# Substitutions in a minibinder against elongation factor 2

The target was translation elongation factor 2 (EF-2/EF-G) from Actinomycetes, possibly a single domain of it.

Target sequence: MREAAAAAGVNLLEPIDDVTVQVPDDLVGSVMSDLAARRGRVLGTDKADEGRTVVRAEIPEVELTRYAIDLRSLSHGAGTFTRQFARYEPMPESAAARVRRSA

Starting binder sequence: SRRYNFMFAVGGYQIEFLVEKDGDNVEVKPLDFESEGEISDKDAKELVKKVKKVIKKEAKKAPKELSQKDILEVWKEARKAIKKFIKKNQ

Computed backbone of the complex, before any changes:
Amino acid sequence: MREAAAAAGVNLLEPIDDVTVQVPDDLVGSVMSDLAARRGRVLGTDKADEGRTVVRAEIPEVELTRYAIDLRSLSHGAGTFTRQFARYEPMPESAAARVRRSA
Amino acid sequence: SRRYNFMFAVGGYQIEFLVEKDGDNVEVKPLDFESEGEISDKDAKELVKKVKKVIKKEAKKAPKELSQKDILEVWKEARKAIKKFIKKNQ
């Protein structure tokens, strides 16, 4: 029983980052869809200068490993981003199981 | 201290930095550099060095952690520096 409860993954945490992405206005939808596919939670958008929009999101850090490359492709080289640690959150069971098997 | 990863994509260049800030103390470490076209090692290092200086200067203006406004100002000035470099080397 104790082992089954531990195997449920509720006792493992993963870092969540605050991410700020700036892209041309016409790419906002694509950026938001991509972030959602990375388990991201889009918090909102703000207007920036020069026909560009800032998208704010929270996203597991592991999903950002190749984000610079992926954003470059998605935005045709016009996107920029900044990320910083926000907090730890419980891992989904599938991710937690992968961590336990890594050895 | 606070750690920020900045990625800039301008004019075929993509540059990533780690910024560590503890009040007035700012360290800026280049993490990655990509270019669509060819660029000499000397020119690439010069570009990274110039952008690093701009990031450090702008990040020091914030008294504590970087606010959202501070982050946008860093982006603005870094993009300006990259564009200036591209214009000079045309």

All structures were computer models, and every effect on binding was predicted from those models rather than measured.

## The binder's first strand and second helix

In round 1, A9P was predicted to be severely damaging. A9, in the binder's first strand, had rested against target G77, and the proline variant gave no reliable model of the complex. Proline lacks a backbone NH and restricts the chain's shape, so it may have disturbed the strand where it ran alongside the target.

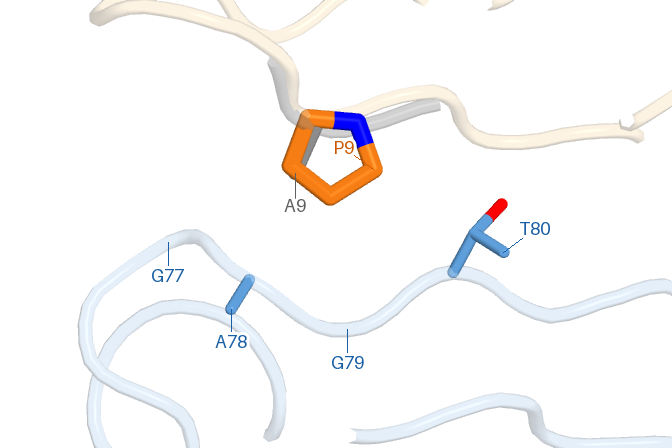
A9P is shown near target G77, A78, G79 and T80, with the old side chain in gray, the new one in orange and target residues in blue. In every panel, a dashed line is a polar contact in that particular model; the description keeps to bonds found in a majority of the models.

F6L, in round 2, also came out far behind in the prediction. F6 had lain against T82 on a target strand, whereas the leucine variant could not be placed with confidence. Leucine kept the hydrophobic character, which suggested that the size or flat face of the ring mattered.

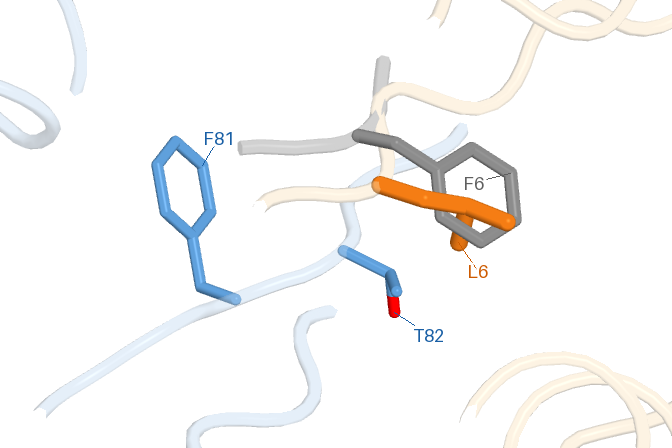
F6L is shown beside target F81 and T82.

Predicted binding was much weaker with R79W in round 3. R79, in the binder's second helix, had sat close to the like charge of target R52. Removing that repulsion might have been expected to help, yet no dependable pose emerged. The contacts did not explain this, although a bulky indole may have suited this polar patch poorly.

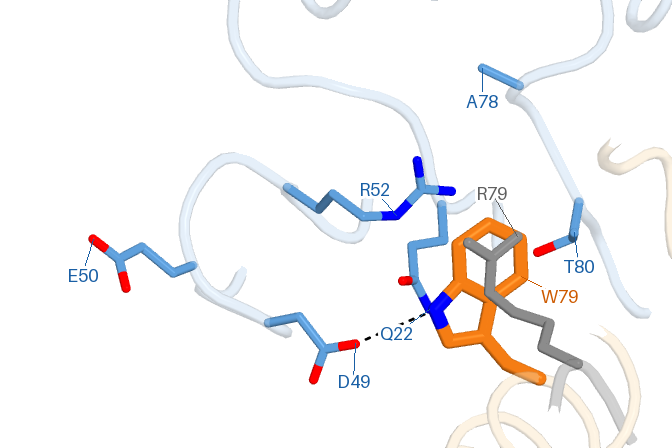
R79W is shown among target Q22, D49, E50, R52 and T80.

Round 4 introduced W75R, which scored below the parent sequence. From the same helix, W75 had covered target T20, V21, Q22, T80, F81 and T82 and formed a hydrogen bond to T82. Arginine bonded to T20 and T82 and touched Q22, but lost the packing against V21 and T80 through T82. Elsewhere, binder R79 reached target T80 and binder K83 paired with target E50. These polar gains apparently did not make up for the missing ring.

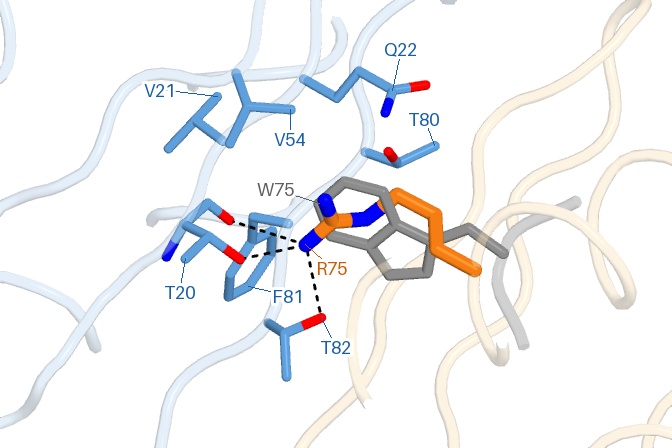
W75R is shown against target T20, V21, Q22, T80, F81 and T82.

## Along the binder's first and second strands

Q14M was predicted to be tolerated in round 5, with no clear change. Q14, in the binder's second strand, had touched A68 and R72 of the target helix. Methionine retained only the R72 contact, while binder E34 gained a salt bridge to that arginine. The glutamine amide therefore seemed dispensable, but a side chain of similar length offered no advantage, and the parent sequence was kept.

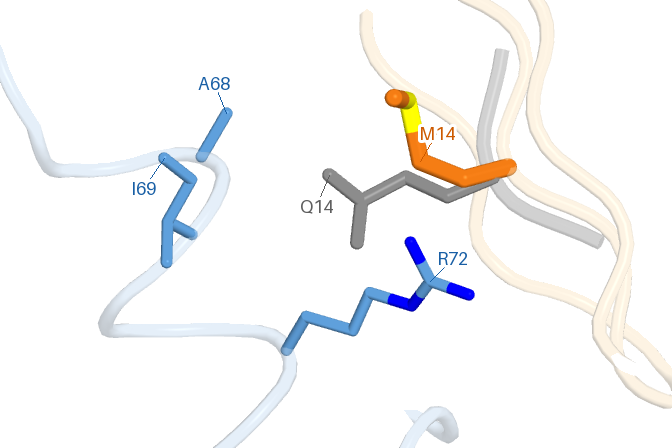
Q14M is shown facing target A68, I69 and R72.

In round 6, F6R scored far below the parent sequence. The phenylalanine had packed against target T82, and with arginine no trustworthy complex was obtained. Since both a smaller aliphatic residue and a long charged one had fared badly, the aromatic ring was the likely requirement at position 6.

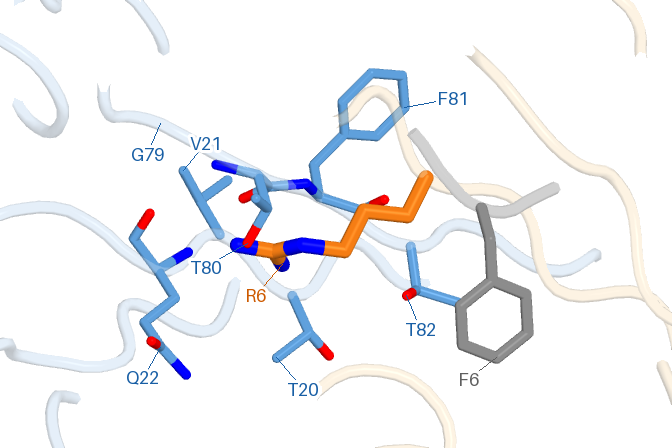
F6R, overlaid on the earlier design's pose, is shown near target T20, Q22, T80, F81 and T82.

N5R came out behind in the prediction for round 7. N5 had packed against target R83 and shared a backbone hydrogen bond with it. Arginine preserved both interactions but placed a positive charge next to that of R83. Repulsion was the probable cost, as the backbone pairing was intact.

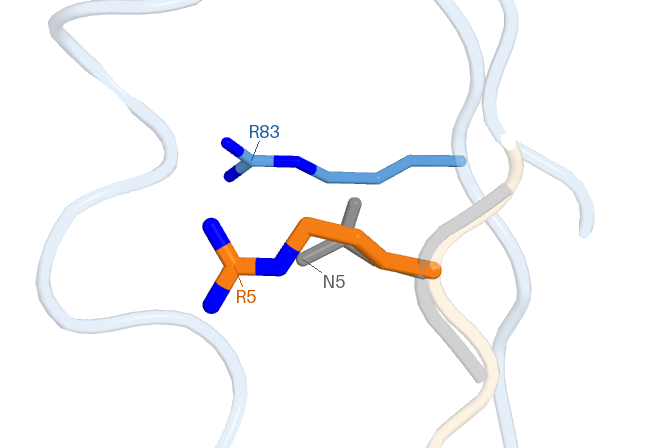
N5R is shown next to target R83.

Round 8 tested Y4L, and predicted binding was far weaker. Y4, near the start of the binder's first strand, had leaned on target Q84. The leucine variant had no well-supported pose. It lacked both the ring and the hydroxyl, and this round alone could not separate their contributions.

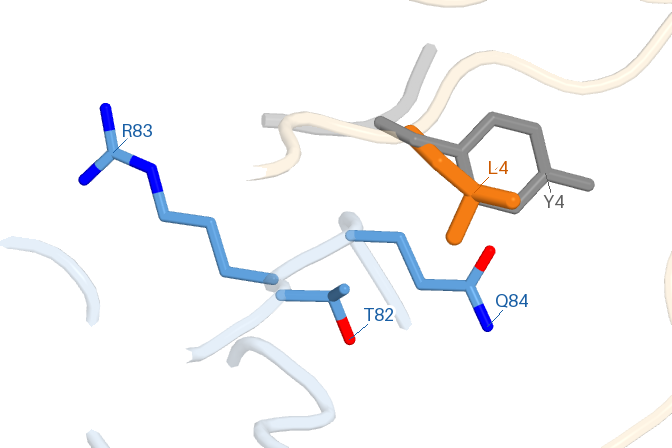
Y4L is shown alongside target T82, R83 and Q84.

E16R was predicted to be strongly damaging in round 9. E16, in the binder's second strand, had only grazed target A68, yet the charge reversal left the binding mode unresolved. So light a contact did not account for the result. One possibility was that added positive charge was unwelcome on a target face bearing R66, R72 and R83.

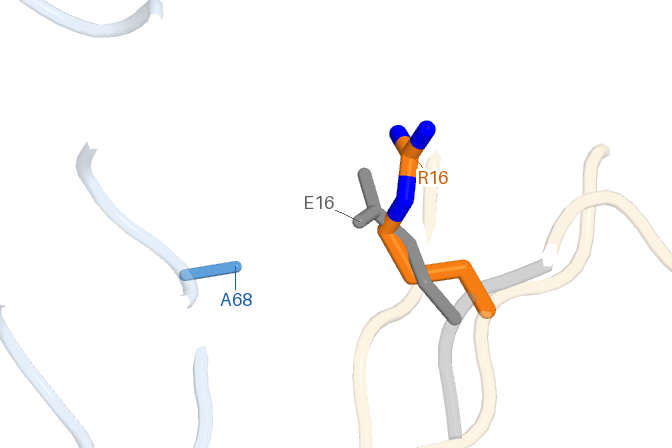
E16R is shown near target A68.

## The helix against the target sheet

With W75K in round 10, the design came out far behind in the prediction. The tryptophan's broad contact with target T20 through Q22 and T80 through T82 was given up, and no credible pose replaced it. Like arginine, lysine is flexible and positively charged, and it probably could not stand in for a ring on this uncharged patch.

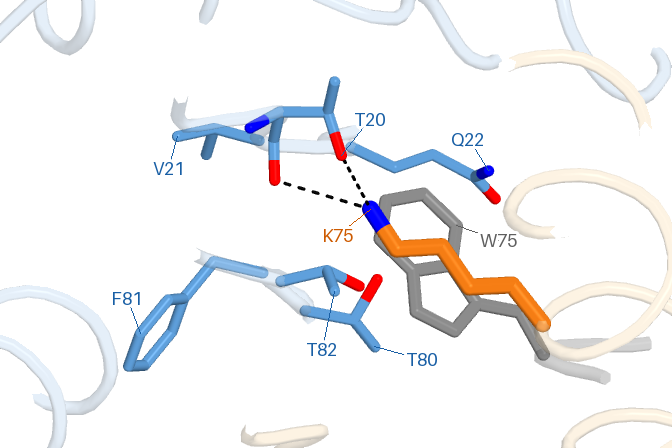
W75K is shown over target T20, V21, Q22, T80, F81 and T82.

In round 11, W75H scored far above the parent sequence. Histidine covered less of the target than tryptophan, giving up the packing against T20, V21, Q22 and T82. It stayed against T80 and F81, however, kept the hydrogen bond to T82 and added one to T80. Binder R79 also settled against target R52. A compact, largely neutral ring able to bond with both threonines seemed to fit better than either the large indole or the basic chains. W75H was carried forward into the parent sequence.

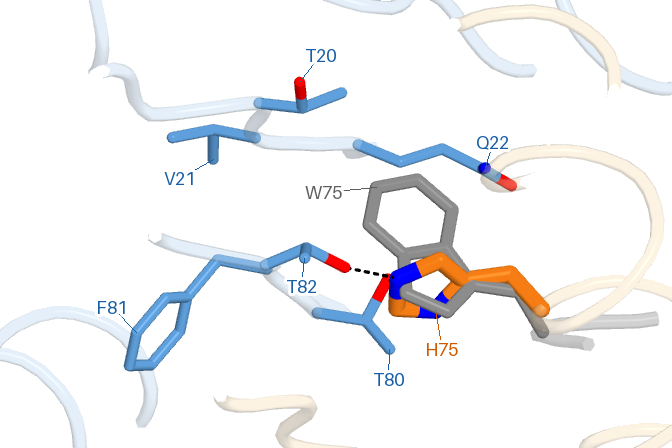
W75H is shown with target T20, V21, Q22, T80, F81 and T82.

## Strand positions facing the target helix

M7G was predicted to be advantageous in round 12. In the parent sequence, M7 had packed against target A68 and F81 and made a backbone hydrogen bond with F81. Glycine kept only the backbone bond, but its neighbours gained contacts: binder F8 met target T80, binder A9 paired with the backbone of target G79, and binder E16 packed against target A68. Removing the side chain probably let the first strand lie closer to the target and extend its pairing. M7G was retained.

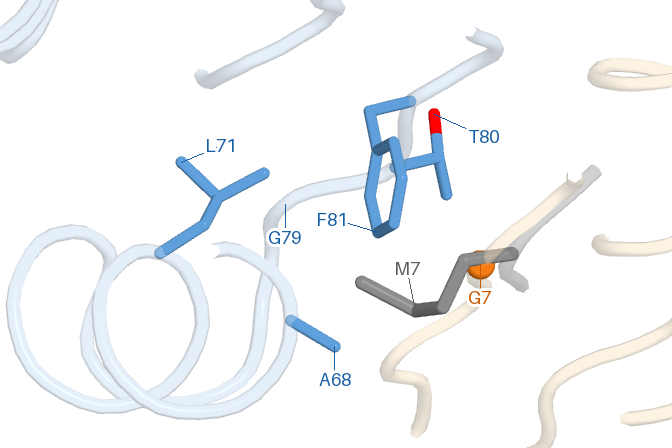
M7G is shown near target A68, L71, G79, T80 and F81.

Predicted binding was stronger with Q14A in round 13. Glutamine had by then been touching only target R72, whereas the smaller alanine nestled against A68, I69 and R72. Binder A9 gained a backbone bond with target A78, the backbone of binder G12 bonded to target R72, and binder E16 formed a salt bridge with target R83 while leaving A68. A hydrogen bond from binder Q68 to target T20 and a salt bridge from binder K76 to target D49 were lost. Unlike glutamine or methionine, a short side chain appeared to let the second strand approach the target helix. Q14A joined W75H and M7G in the parent sequence.

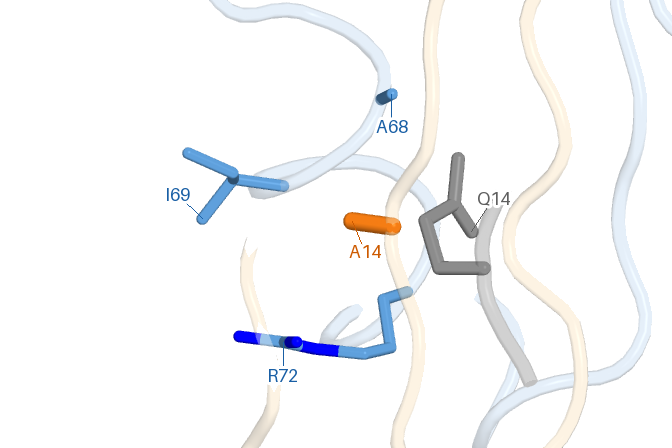
Q14A is shown against target A68, I69 and R72.

## Charged residues around the interface

D32E, in round 14, scored about level with the parent sequence and was not adopted. D32, in the binder's third strand, had formed a salt bridge with R66 in a target loop, and glutamate did the same. The flexible arginine could presumably accommodate either length of acid.

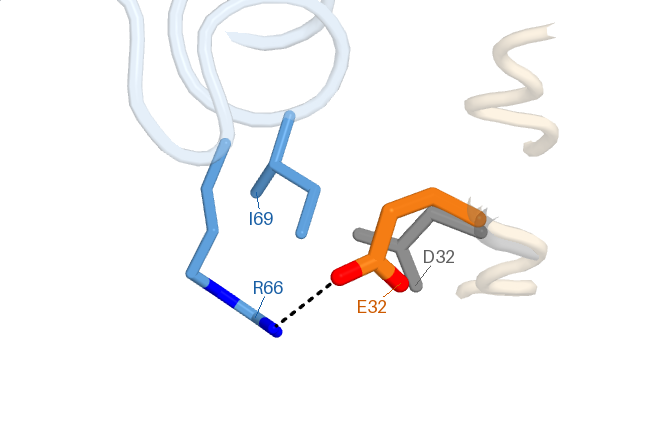
D32E is shown near target R66 and I69.

Round 15 reversed a nearby charge with E34K, which was predicted to be tolerated without any clear gain. E34 had paired with target R66, packed against I69 and bonded to R72 through its backbone. Lysine kept only the I69 contact, and the bridge from binder D32 to R66 also disappeared. These salt bridges evidently counted for little in the prediction, perhaps because they were exposed to solvent. The parent sequence kept E34.

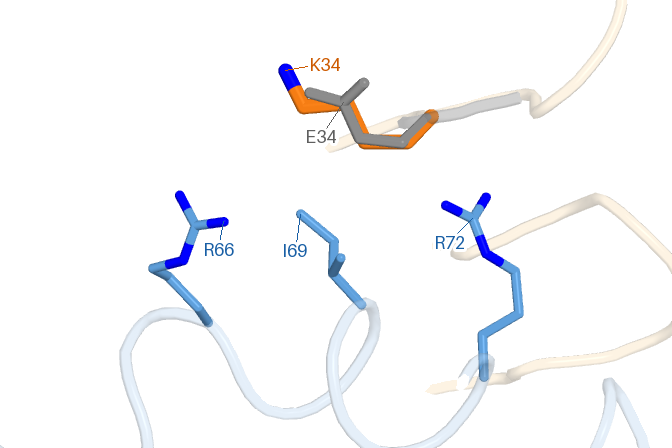
E34K is shown beside target R66, I69 and R72.

K76V left predicted binding essentially unchanged in round 16. K76, in the binder's second helix, had made only marginal contact with target D49, and valine packed against that residue. Binder R79 formed a salt bridge with D49, while binder H75 gained contact with target Q22 and a hydrogen bond to the backbone of F81. The additional contacts brought no clear benefit, and the substitution was set aside.

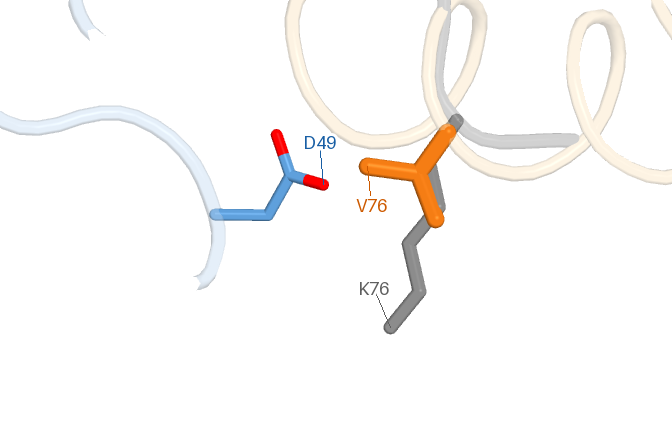
K76V is shown next to target D49.

## Side-chain size and shape on the binder strands

In round 17, A14V came out even with the parent sequence in the prediction. Valine touched the same target residues as alanine: A68, I69 and R72. Binder Q68 regained its bond to target T20, but binder A9 lost contact with target L71, and the salt bridges from binder E16 to target R83 and from binder D32 to target R66 were lost. The site appeared to accept either short hydrophobic side chain, and alanine stayed.

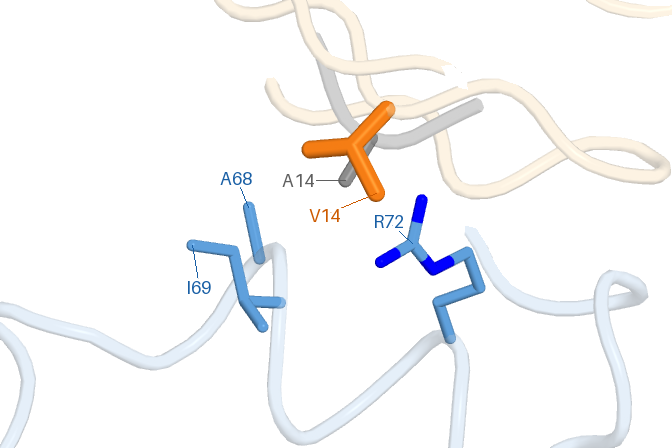
A14V is shown facing target A68, I69 and R72.

G7Q was predicted to be highly damaging in round 18. Glutamine kept glycine's backbone bond with target F81 and packed against A68 and F81, much as methionine had. However, binder A9 lost its contact with target L71 and its backbone bond with A78, and binder Y4 came away from target T82. Binder Q68 gained a contact with target R56. As with methionine, a long side chain probably held the strand away from the target, and an amide in this nonpolar site may have added to the cost. Glycine was kept.

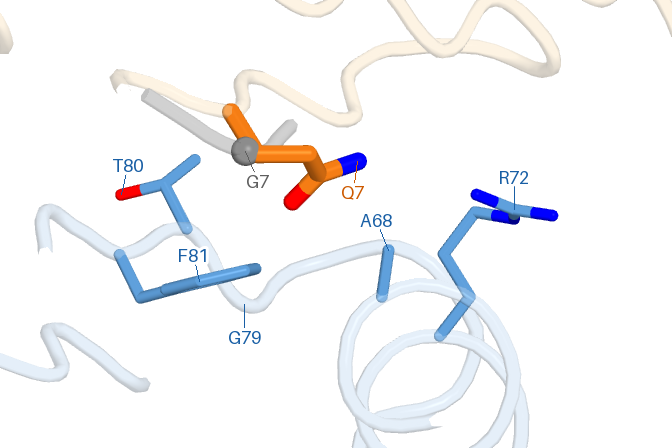
G7Q is shown among target A68, R72, G79, T80 and F81.

Y4F, in round 19, scored about the same as the parent sequence and was not carried forward. Phenylalanine lay against target T82 and Q84 just as tyrosine had. Together with the leucine result on the starting design, this suggested that position 4 needed its ring but not its hydroxyl.

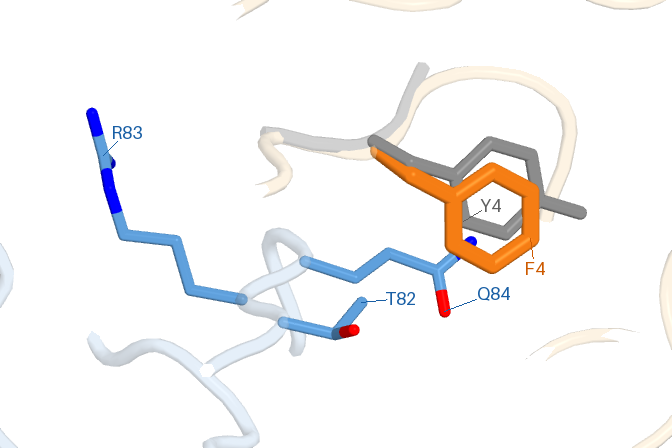
Y4F is shown alongside target T82, R83 and Q84.

## The resulting design and the target's preferences

The best design combined M7G, Q14A and W75H. It came out far ahead of the starting design in the prediction, and its interface was modelled with confidence.

Best binder sequence: SRRYNFGFAVGGYAIEFLVEKDGDNVEVKPLDFESEGEISDKDAKELVKKVKKVIKKEAKKAPKELSQKDILEVHKEARKAIKKFIKKNQ

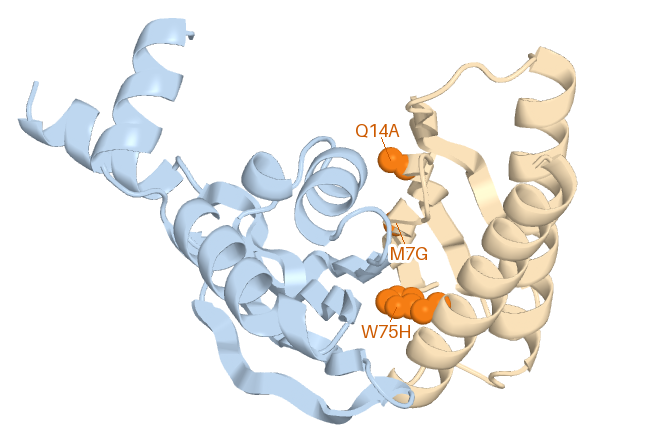
The whole complex is shown with the target in pale blue, the binder in pale orange and the side chains that differ from the start as orange spheres.

The predictions favored a binder strand paired closely with the target's backbone. Binder N5 bonded to target R83, G7 to F81, A9 to A78 and G79, and G11, in the following loop, to G77. Small residues did best facing the target helix: glycine at position 7, and alanine or valine at position 14. Aromatic rings were preferred at positions 4 and 6, over target T82 and Q84. In the binder's second helix, the favored residue at position 75 was histidine, which hydrogen-bonded to target Q22, T80 and T82, while binder I71 and L72 packed against target T82 and V54.

Binder positions 32, 34 and 76 accepted the substitutions tried, so their charge pairs appeared secondary. The predictions disfavored proline at position 9, long side chains at 7, leucine at 4 or 6, and tryptophan at 79. They also argued against arginine at positions 5, 6 and 16, and against either arginine or lysine at 75, on a target face already rich in positive charge.